Designing an antibody Fv against a VbhA antitoxin domain

Target, an antitoxin VbhA domain-containing protein from Planctomycetota: MSATATPSVLDRMLDPVRDCLTPEVARRILALRADPVTQAKLDEYAEKNAGGTITPAELDEYDAMVQAGNMIAVLQAKARAVVGR

Starting Fv, numbered sequentially along each chain: VH: DVQLQESGPSLVKPSQTLSLTCSVTGDSISRGRWSWIRKFPGNRLEYMGYVDSEGSTYYNPSLKSRISITRDTSKNQYYLDLNSVTTEDTATYYCANGGIAYWGQGTLVTVSA VL: DIVLTQSPATLSVTPGNSVSLSCRASQSVSTNLHWYQQKSHESPRLLIKFASKLESGIPSRFSGSGSGTDFTLSINSVETEDFGMYFCQQGLVRSITFGGGTKLEIK

Modelled complex:
Amino acid sequence: MSATATPSVLDRMLDPVRDCLTPEVARRILALRADPVTQAKLDEYAEKNAGGTITPAELDEYDAMVQAGNMIAVLQAKARAVVGR
Amino acid sequence: DVQLQESGPSLVKPSQTLSLTCSVTGDSISRGRWSWIRKFPGNRLEYMGYVDSEGSTYYNPSLKSRISITRDTSKNQYYLDLNSVTTEDTATYYCANGGIAYWGQGTLVTVSA
Amino acid sequence: DIVLTQSPATLSVTPGNSVSLSCRASQSVSTNLHWYQQKSHESPRLLIKFASKLESGIPSRFSGSGSGTDFTLSINSVETEDFGMYFCQQGLVRSITFGGGTKLEIK
Repeated sequence: MSATATPSVLDRMLDPVRDCLTPEVARRILALRADPVTQAKLDEYAEKNAGGTITPAELDEYDAMVQAGNMIAVLQAKARAVVGR
Repeated sequence: DVQLQESGPSLVKPSQTLSLTCSVTGDSISRGRWSWIRKFPGNRLEYMGYVDSEGSTYYNPSLKSRISITRDTSKNQYYLDLNSVTTEDTATYYCANGGIAYWGQGTLVTVSA
Repeated sequence: DIVLTQSPATLSVTPGNSVSLSCRASQSVSTNLHWYQQKSHESPRLLIKFASKLESGIPSRFSGSGSGTDFTLSINSVETEDFGMYFCQQGLVRSITFGGGTKLEIK
């Protein structure tokens, strides 16, 4: 265990989810992937954002997509703990 | 060819407002984002904020209570106002386009009594 | 807020040798990491976008790598015009921050 690691606030908020997961549900969470259409949209928004041409509406959607991805990644980390990797 | 040019005073007294203008040629400021960035003595860069195509702004949280970025699309200019300056605000101030690829020459602003 | 930590703060090198500069993000930025050079008395110049995409007009001796939190700028066979400051910058969504910089100087 790393004594210097500090989990994000999101990571700490989602710790209790471990108790809700059966191994079967945990495996399905681990299998979640962004589909190719979603990934293409993320790449498009990242380019527009870096170039400063993203519109405010697109930026709101981009933000929501990034936050959803972060939440899924944290849930997958919790699912890995349940199934023991 | 996008060109950006900063202008404004080179000396500001503490507690006053630092006000700068960025004049843009070769592109319209009505499209995209337009940024302010500063470099402190000791070569540290700080992103200050932008104004976007709808006139909305983003400000660095460390400056949020003191900074205002505005624009005048008819003059193709955008502006920085930084309130209540201290000697710690002494820096070279740059304007830059939305891609942060084209920068002005920079203007040194010294805050001194 | 995403903090970018660059190391080393200063790197002394003899022209002709190769160097690598490090940038570490406090949280994942995926590949949304860009590199700038600033020579004395000049404005910053964009070198690399999205960790590894070399900008037009930048010499091929510059390259970048990394994703997530750990990024590297490499200069193969440093030339005398390469000395100056190097900054990384992230722009994930609304947050835009710069690293503290690495000074590349002649040994």

All structures and binding effects described here are computer predictions, not measurements.

1. What happens with VH G32→S and R33→S plus VL F50→M and G91→E? Result: predicted affinity falls sharply from that of the starting design, which remains the incumbent. In that design, VH R33 in CDR-H1 hydrogen-bonds to target N49 and G52, VL G91 in CDR-L3 bonds to N49 through its backbone, and VL F50 in CDR-L2 rests on target A46, E47 and A50. The mutant has no reliable pose, perhaps because several supports change at once.

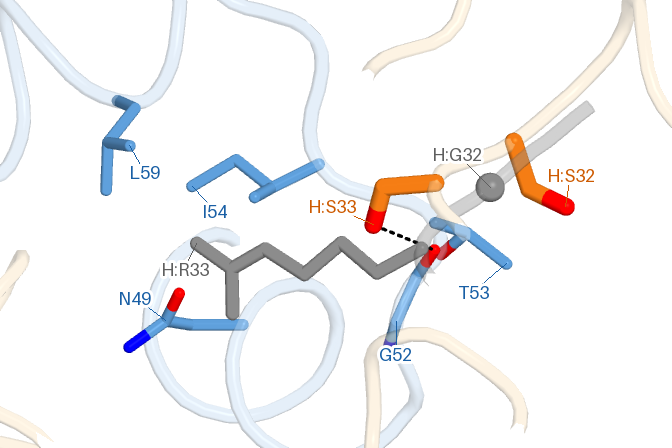
VH R33→S and G32→S near target N49 and G52, with old side chains gray, new ones orange and target residues blue. Only one of the repeated predictions is pictured each time, with dashes for its possible hydrogen bonds; a bond that most other predictions lack is treated as absent in the text.

2. How does VH R33→K, D52→L, S53→E and G99→E fare? Result: predicted binding is weaker, and the pose shifts. VH K33 still bonds to the backbone of target N49 but loses arginine's other hydrogen bonds, so positive charge alone seems insufficient. In CDR-H3, the backbone bond from VH 99 moves from target G51 to A50.

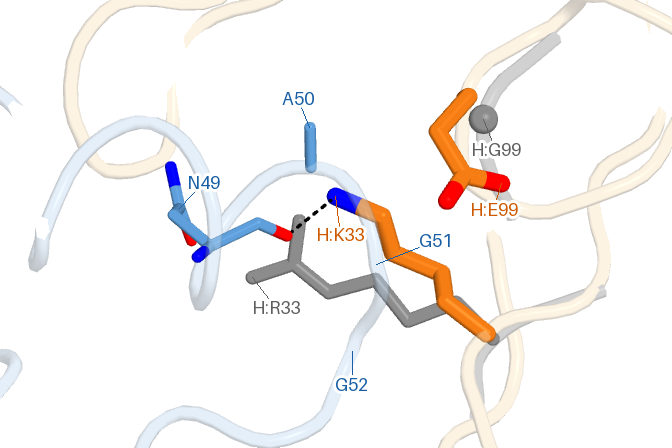
VH R33→K and G99→E near target N49, A50 and G51, with the old binder overlaid on the new pose.

3. What about VH G32→D and R33→M with VL N32→G and F50→Q? Result: predicted affinity decreases greatly. No dependable pose emerges. Methionine lacks the hydrogen-bonding tip of VH R33, and glutamine lacks the flat ring that VL F50 lays on the target helix; either could matter.

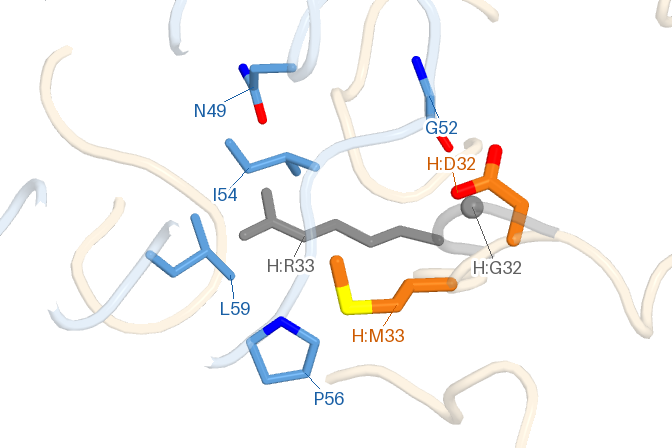
VH R33→M and G32→D near target N49, G52 and I54.

4. What follows from VH G32→E and VL L92→Y? Result: predicted binding is much weaker. VL Y92 keeps leucine's contact with target V66 and adds a hydrogen bond to N70, while VH E32 only grazes the target. However, VL V93 loses its backbone bond to target N49 and its packing on Y62 and D63. The new bond apparently cannot make up for unseating this neighbour.

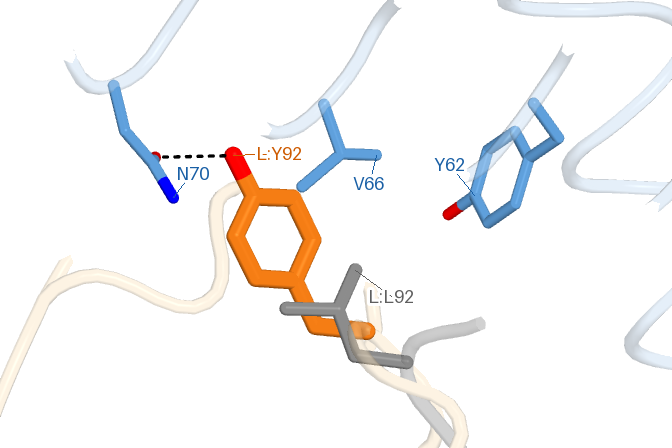
VL L92→Y beside target Y62, V66 and N70.

5. How do VH G99→N and VL F50→I compare? Result: predicted affinity falls. VL I50 covers the same target residues as phenylalanine, and VL N32 gains a bond to target Y62. But VH N99 merely leans on target G51, where glycine made a backbone bond, and VH R33 loses its bond to the target N49 backbone. Glycine's flexibility may help the backbones meet.

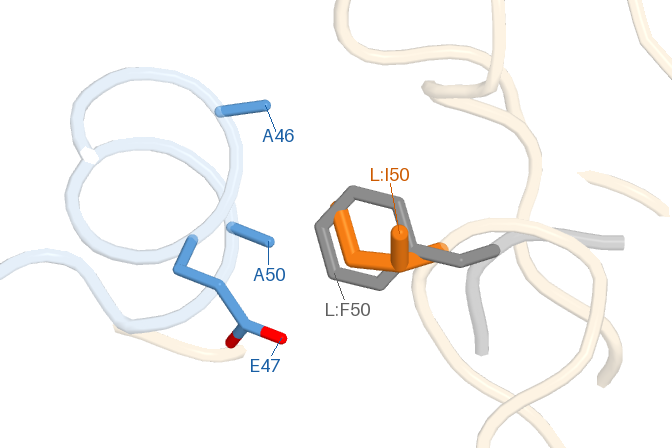
VL F50→I against target A46, E47 and A50.

6. What do VH R33→Q and G99→S do alongside VL V93→Y and R94→N? Result: there is a large fall in predicted affinity. The mutant cannot be placed with confidence. In the incumbent, VL V93 nestles against target Y62, D63 and V66, where tyrosine may be too bulky. VL R94 forms salt bridges with target D60 and D63, which neutral asparagine cannot do.

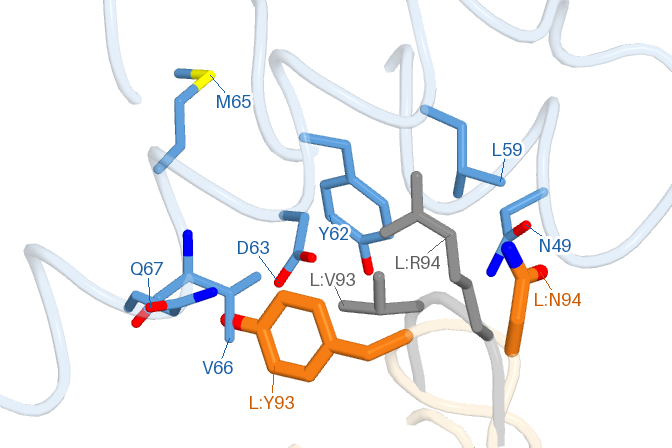
VL V93→Y and R94→N near target Y62, D63 and V66, with the mutant overlaid on the earlier pose.

7. Next, what of VH R33→I with VL N32→D, K49→R and F50→L? Result: predicted binding is far weaker. The pose is again uncertain. VL N32 and framework residue K49 only brushed the target, so the likelier causes are losing the side-chain hydrogen bonds of VH R33 or the ring of VL F50.

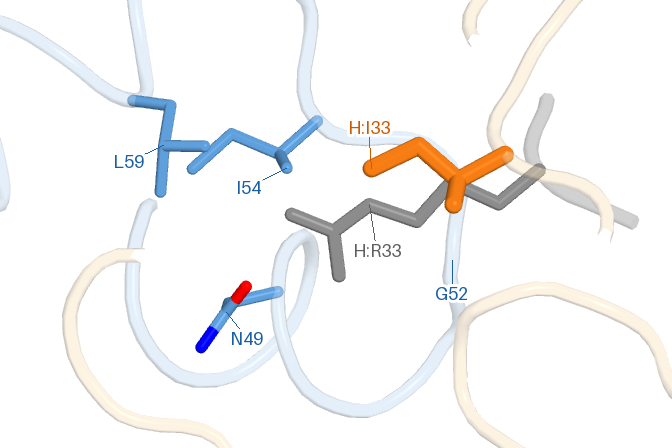
VH R33→I near target N49, G52 and I54.

8. What is the effect of VL N32→Q and F50→W? Result: predicted affinity decreases. VL Q32 in CDR-L1 turns a glancing contact with target Y62 into a hydrogen bond, and VL W50 still lies on target A46, E47 and A50. These contacts do not explain the decrease.

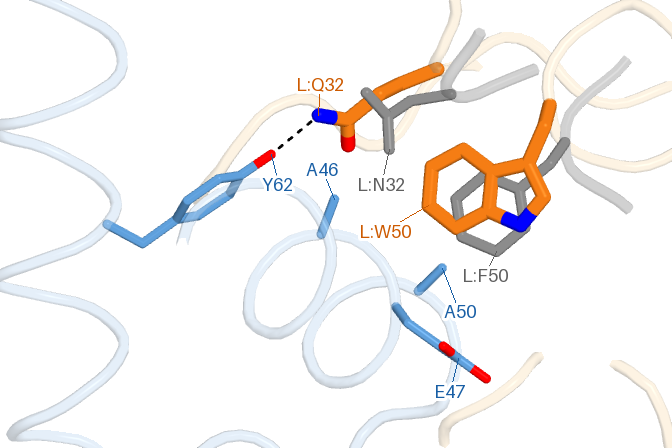
VL F50→W and N32→Q beside target A46, E47, A50 and Y62.

9. How does the Fv respond to VH D52→M and E54→Y with VL F50→Y and V93→Y? Result: predicted affinity falls steeply. No convincing pose is found. Both VH mutations remove acids from CDR-H2 near target P56, and tyrosine may again crowd VL 93, but the effects cannot be separated.

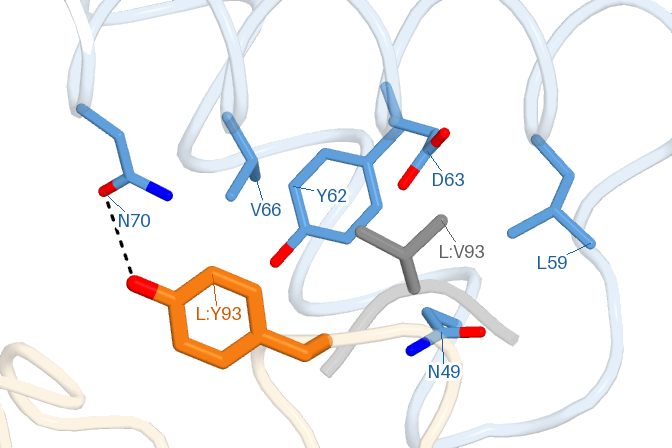
VL V93→Y near target Y62, D63 and V66.

10. What comes of VH R31→S and VL G91→S? Result: predicted affinity rises, and this mutant becomes the incumbent. VL S91 keeps the backbone bond to target N49 and adds packing on A50, plausibly filling a small gap. VH 31 has no steady contact before or after, though an indirect contribution remains possible. Both serines carry forward.

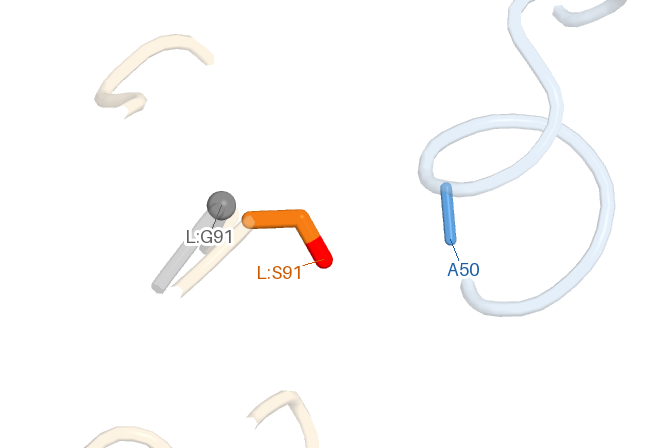
VL G91→S beside target A50.

11. What about VH G99→W with VL K53→G, S91→N and V93→I? Result: predicted binding is much weaker. VH W99 spreads over target E47, A50 and G51 but loses the backbone bond to G51. VL I93 loses valine's packing on target Y62, while VL N91 keeps serine's contacts. VL K53, paired with target E47 at the start, already lacks a steady contact in the incumbent. Added bulk seems a poor substitute for close fit.

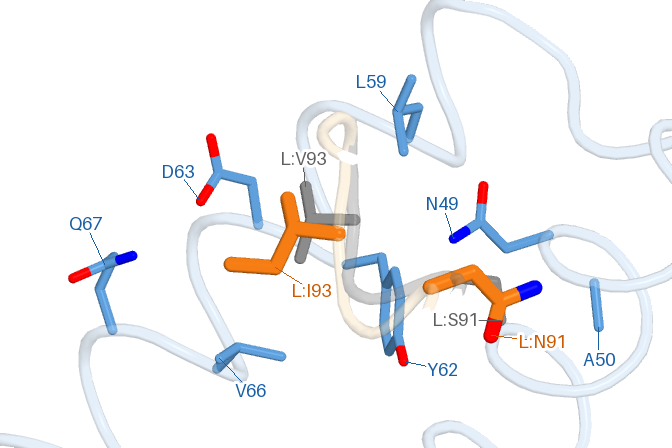
VL V93→I and S91→N near target N49, A50, Y62 and V66.

12. Where do VH G32→S and Y50→W with VL K53→R and V93→T lead? Result: predicted affinity increases, and all four mutations pass into the new incumbent. VH W50 in CDR-H2 packs on target L59, which tyrosine only skimmed, and VL R53 restores the salt bridge to target E47. VL T93, close to valine in shape, keeps its contacts, and VH S32 only grazes the target. VL R94 loses its salt bridge to target D63. The broader ring and the restored charge pair are plausible contributors, but neither is tested alone.

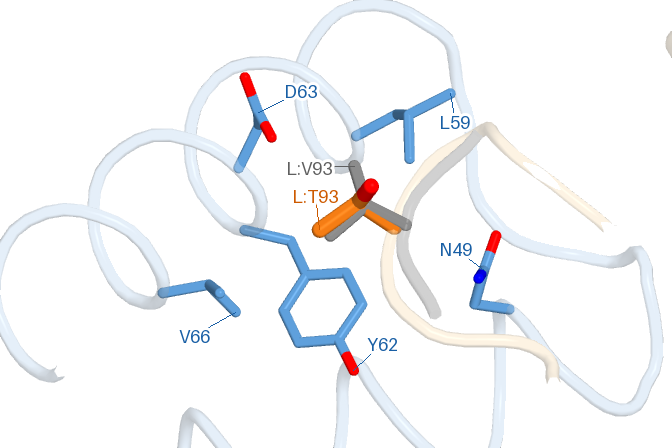
VL V93→T among target N49, Y62, D63 and V66.

13. How do VH R33→Y and G98→T fare? Result: predicted affinity falls. VH Y33 rests on target I54 and L59, giving up arginine's bonds to N49 and G52. VH T98 makes only light contact, but adjacent G99 loses its backbone bond to target G51. This stretch of the target appears to favor hydrogen bonding over extra packing.

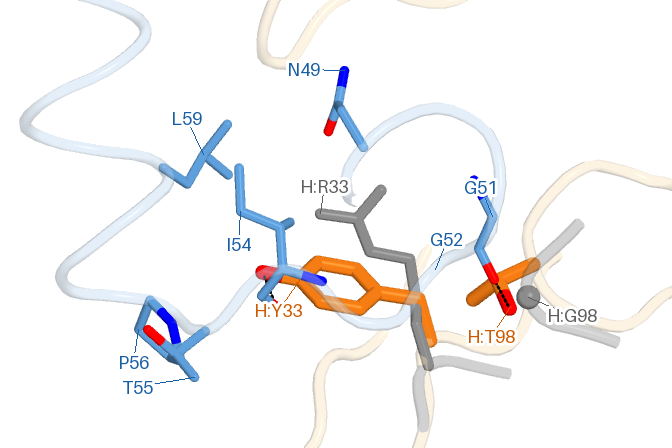
VH R33→Y and G98→T near target N49, G51, G52, I54 and L59.

14. What do VH A101→K and VL S30→R bring? Result: predicted affinity is about the same, and the incumbent stays. VH 101 makes no steady contact either way, and VL R30 newly brushes target V66, G69 and N70. Target Y62 gains a bond to the VL L92 backbone but loses packing from VL T93, changes that may cancel.

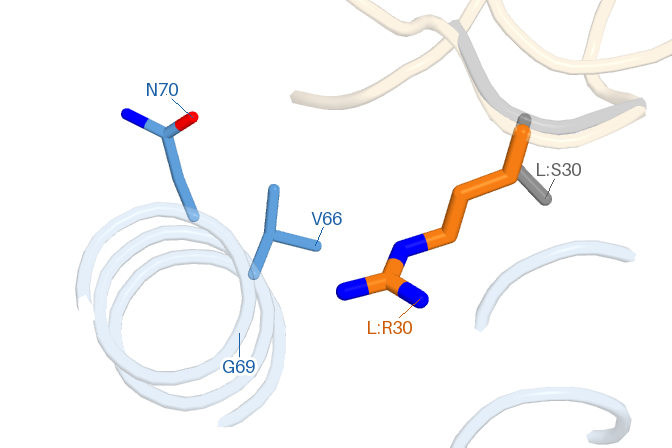
VL S30→R near target V66, G69 and N70.

15. What happens with VH S32→D, R33→G and E54→I plus VL R94→E? Result: predicted affinity decreases sharply. The mutant has no trustworthy pose. Glycine strips VH 33 of its side chain, and VL E94 replaces the salt bridge to target D60 with a like charge that probably repels it.

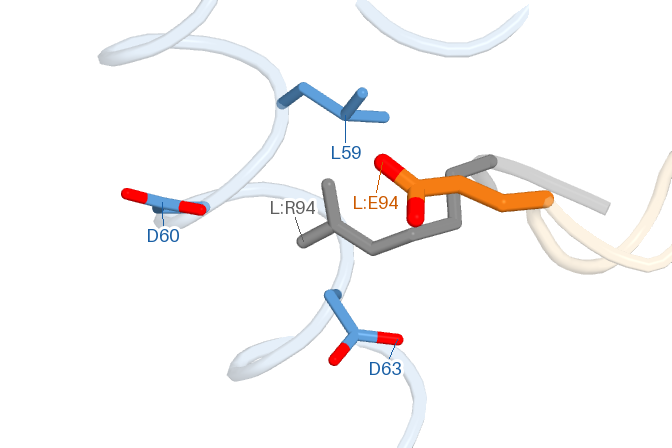
VL R94→E near target L59, D60 and D63, with the mutant overlaid on the earlier pose.

16. What of VH I100→L with VL S30→R? Result: predicted binding is essentially unchanged, so neither mutation is kept. VH 100 stays out of steady contact. VL R30 now settles on target L42, and target Y62 again trades VL T93 packing for a VL L92 backbone bond. The arginine's differing placements suggest it has no preferred partner.

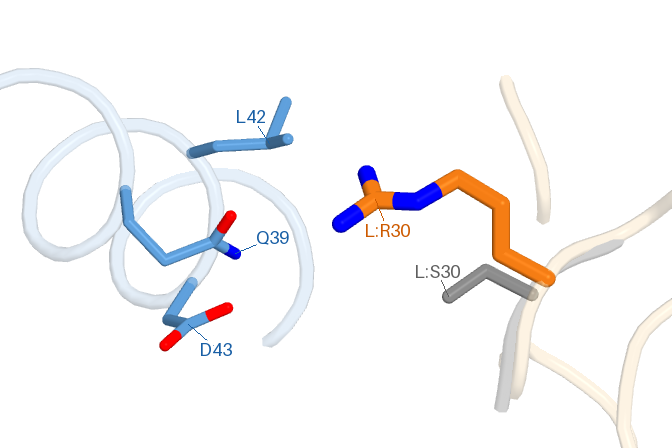
VL S30→R near target Q39, L42 and D43.

17. How do VH R33→I and G98→L do with VL N32→S and T93→E? Result: predicted binding is far weaker. No pose can be assigned reliably. Besides removing VH R33, the mutant enlarges VH 98 beside the target's G51–G52 turn and puts an acid at VL 93 next to target D63. Any of these could disrupt the fit.

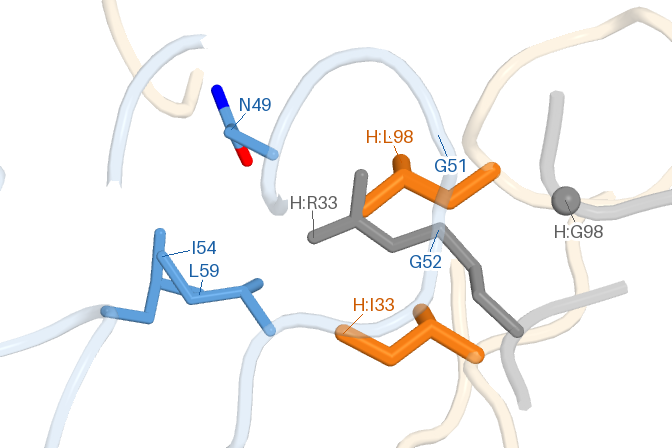
VH R33→I and G98→L near target N49, G51 and G52.

The best design is mutant 12, carrying VH R31→S, G32→S and Y50→W and VL K53→R, G91→S and V93→T. Its predicted binding is much stronger than at the start, and its modelled interface is moderately confident.

Final Fv: VH: DVQLQESGPSLVKPSQTLSLTCSVTGDSISSSRWSWIRKFPGNRLEYMGWVDSEGSTYYNPSLKSRISITRDTSKNQYYLDLNSVTTEDTATYYCANGGIAYWGQGTLVTVSA VL: DIVLTQSPATLSVTPGNSVSLSCRASQSVSTNLHWYQQKSHESPRLLIKFASRLESGIPSRFSGSGSGTDFTLSINSVETEDFGMYFCQQSLTRSITFGGGTKLEIK

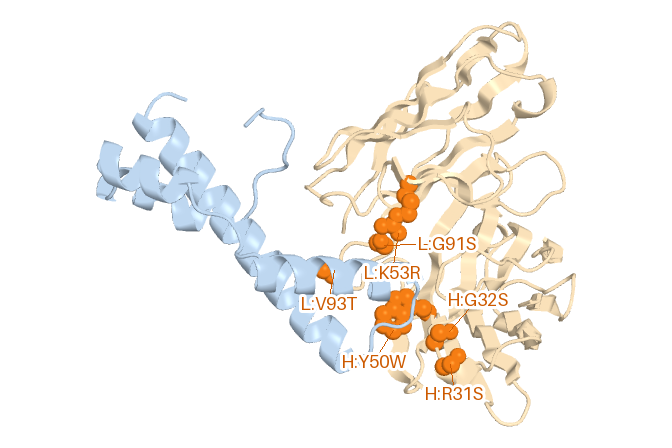
The final complex, with the target pale blue, the binder pale orange and side chains that differ from the start as orange spheres.

The predictions favor a binder that hydrogen-bonds around target N49–G52, using arginine at VH 33, glycine at VH 99 and the backbones of VL 91 and 93. Small side chains suit those two VL sites: serine at 91, and threonine or valine at 93. Around this core they favor phenylalanine at VL 50 over target A46, E47 and A50, tryptophan at VH 50 on target L59, and leucine at VL 92 on target V66. Arginines at VL 53 and 94 complement target E47 and D60.

The predictions disfavor replacing VH R33, VH G99 or VL F50, enlarging VL 92 or 93, and placing acids opposite target D60 and D63. Because every mutant combines mutations, these preferences are inferences, but added contacts repeatedly fail to pay when the hydrogen bonds around target N49–G52 are lost.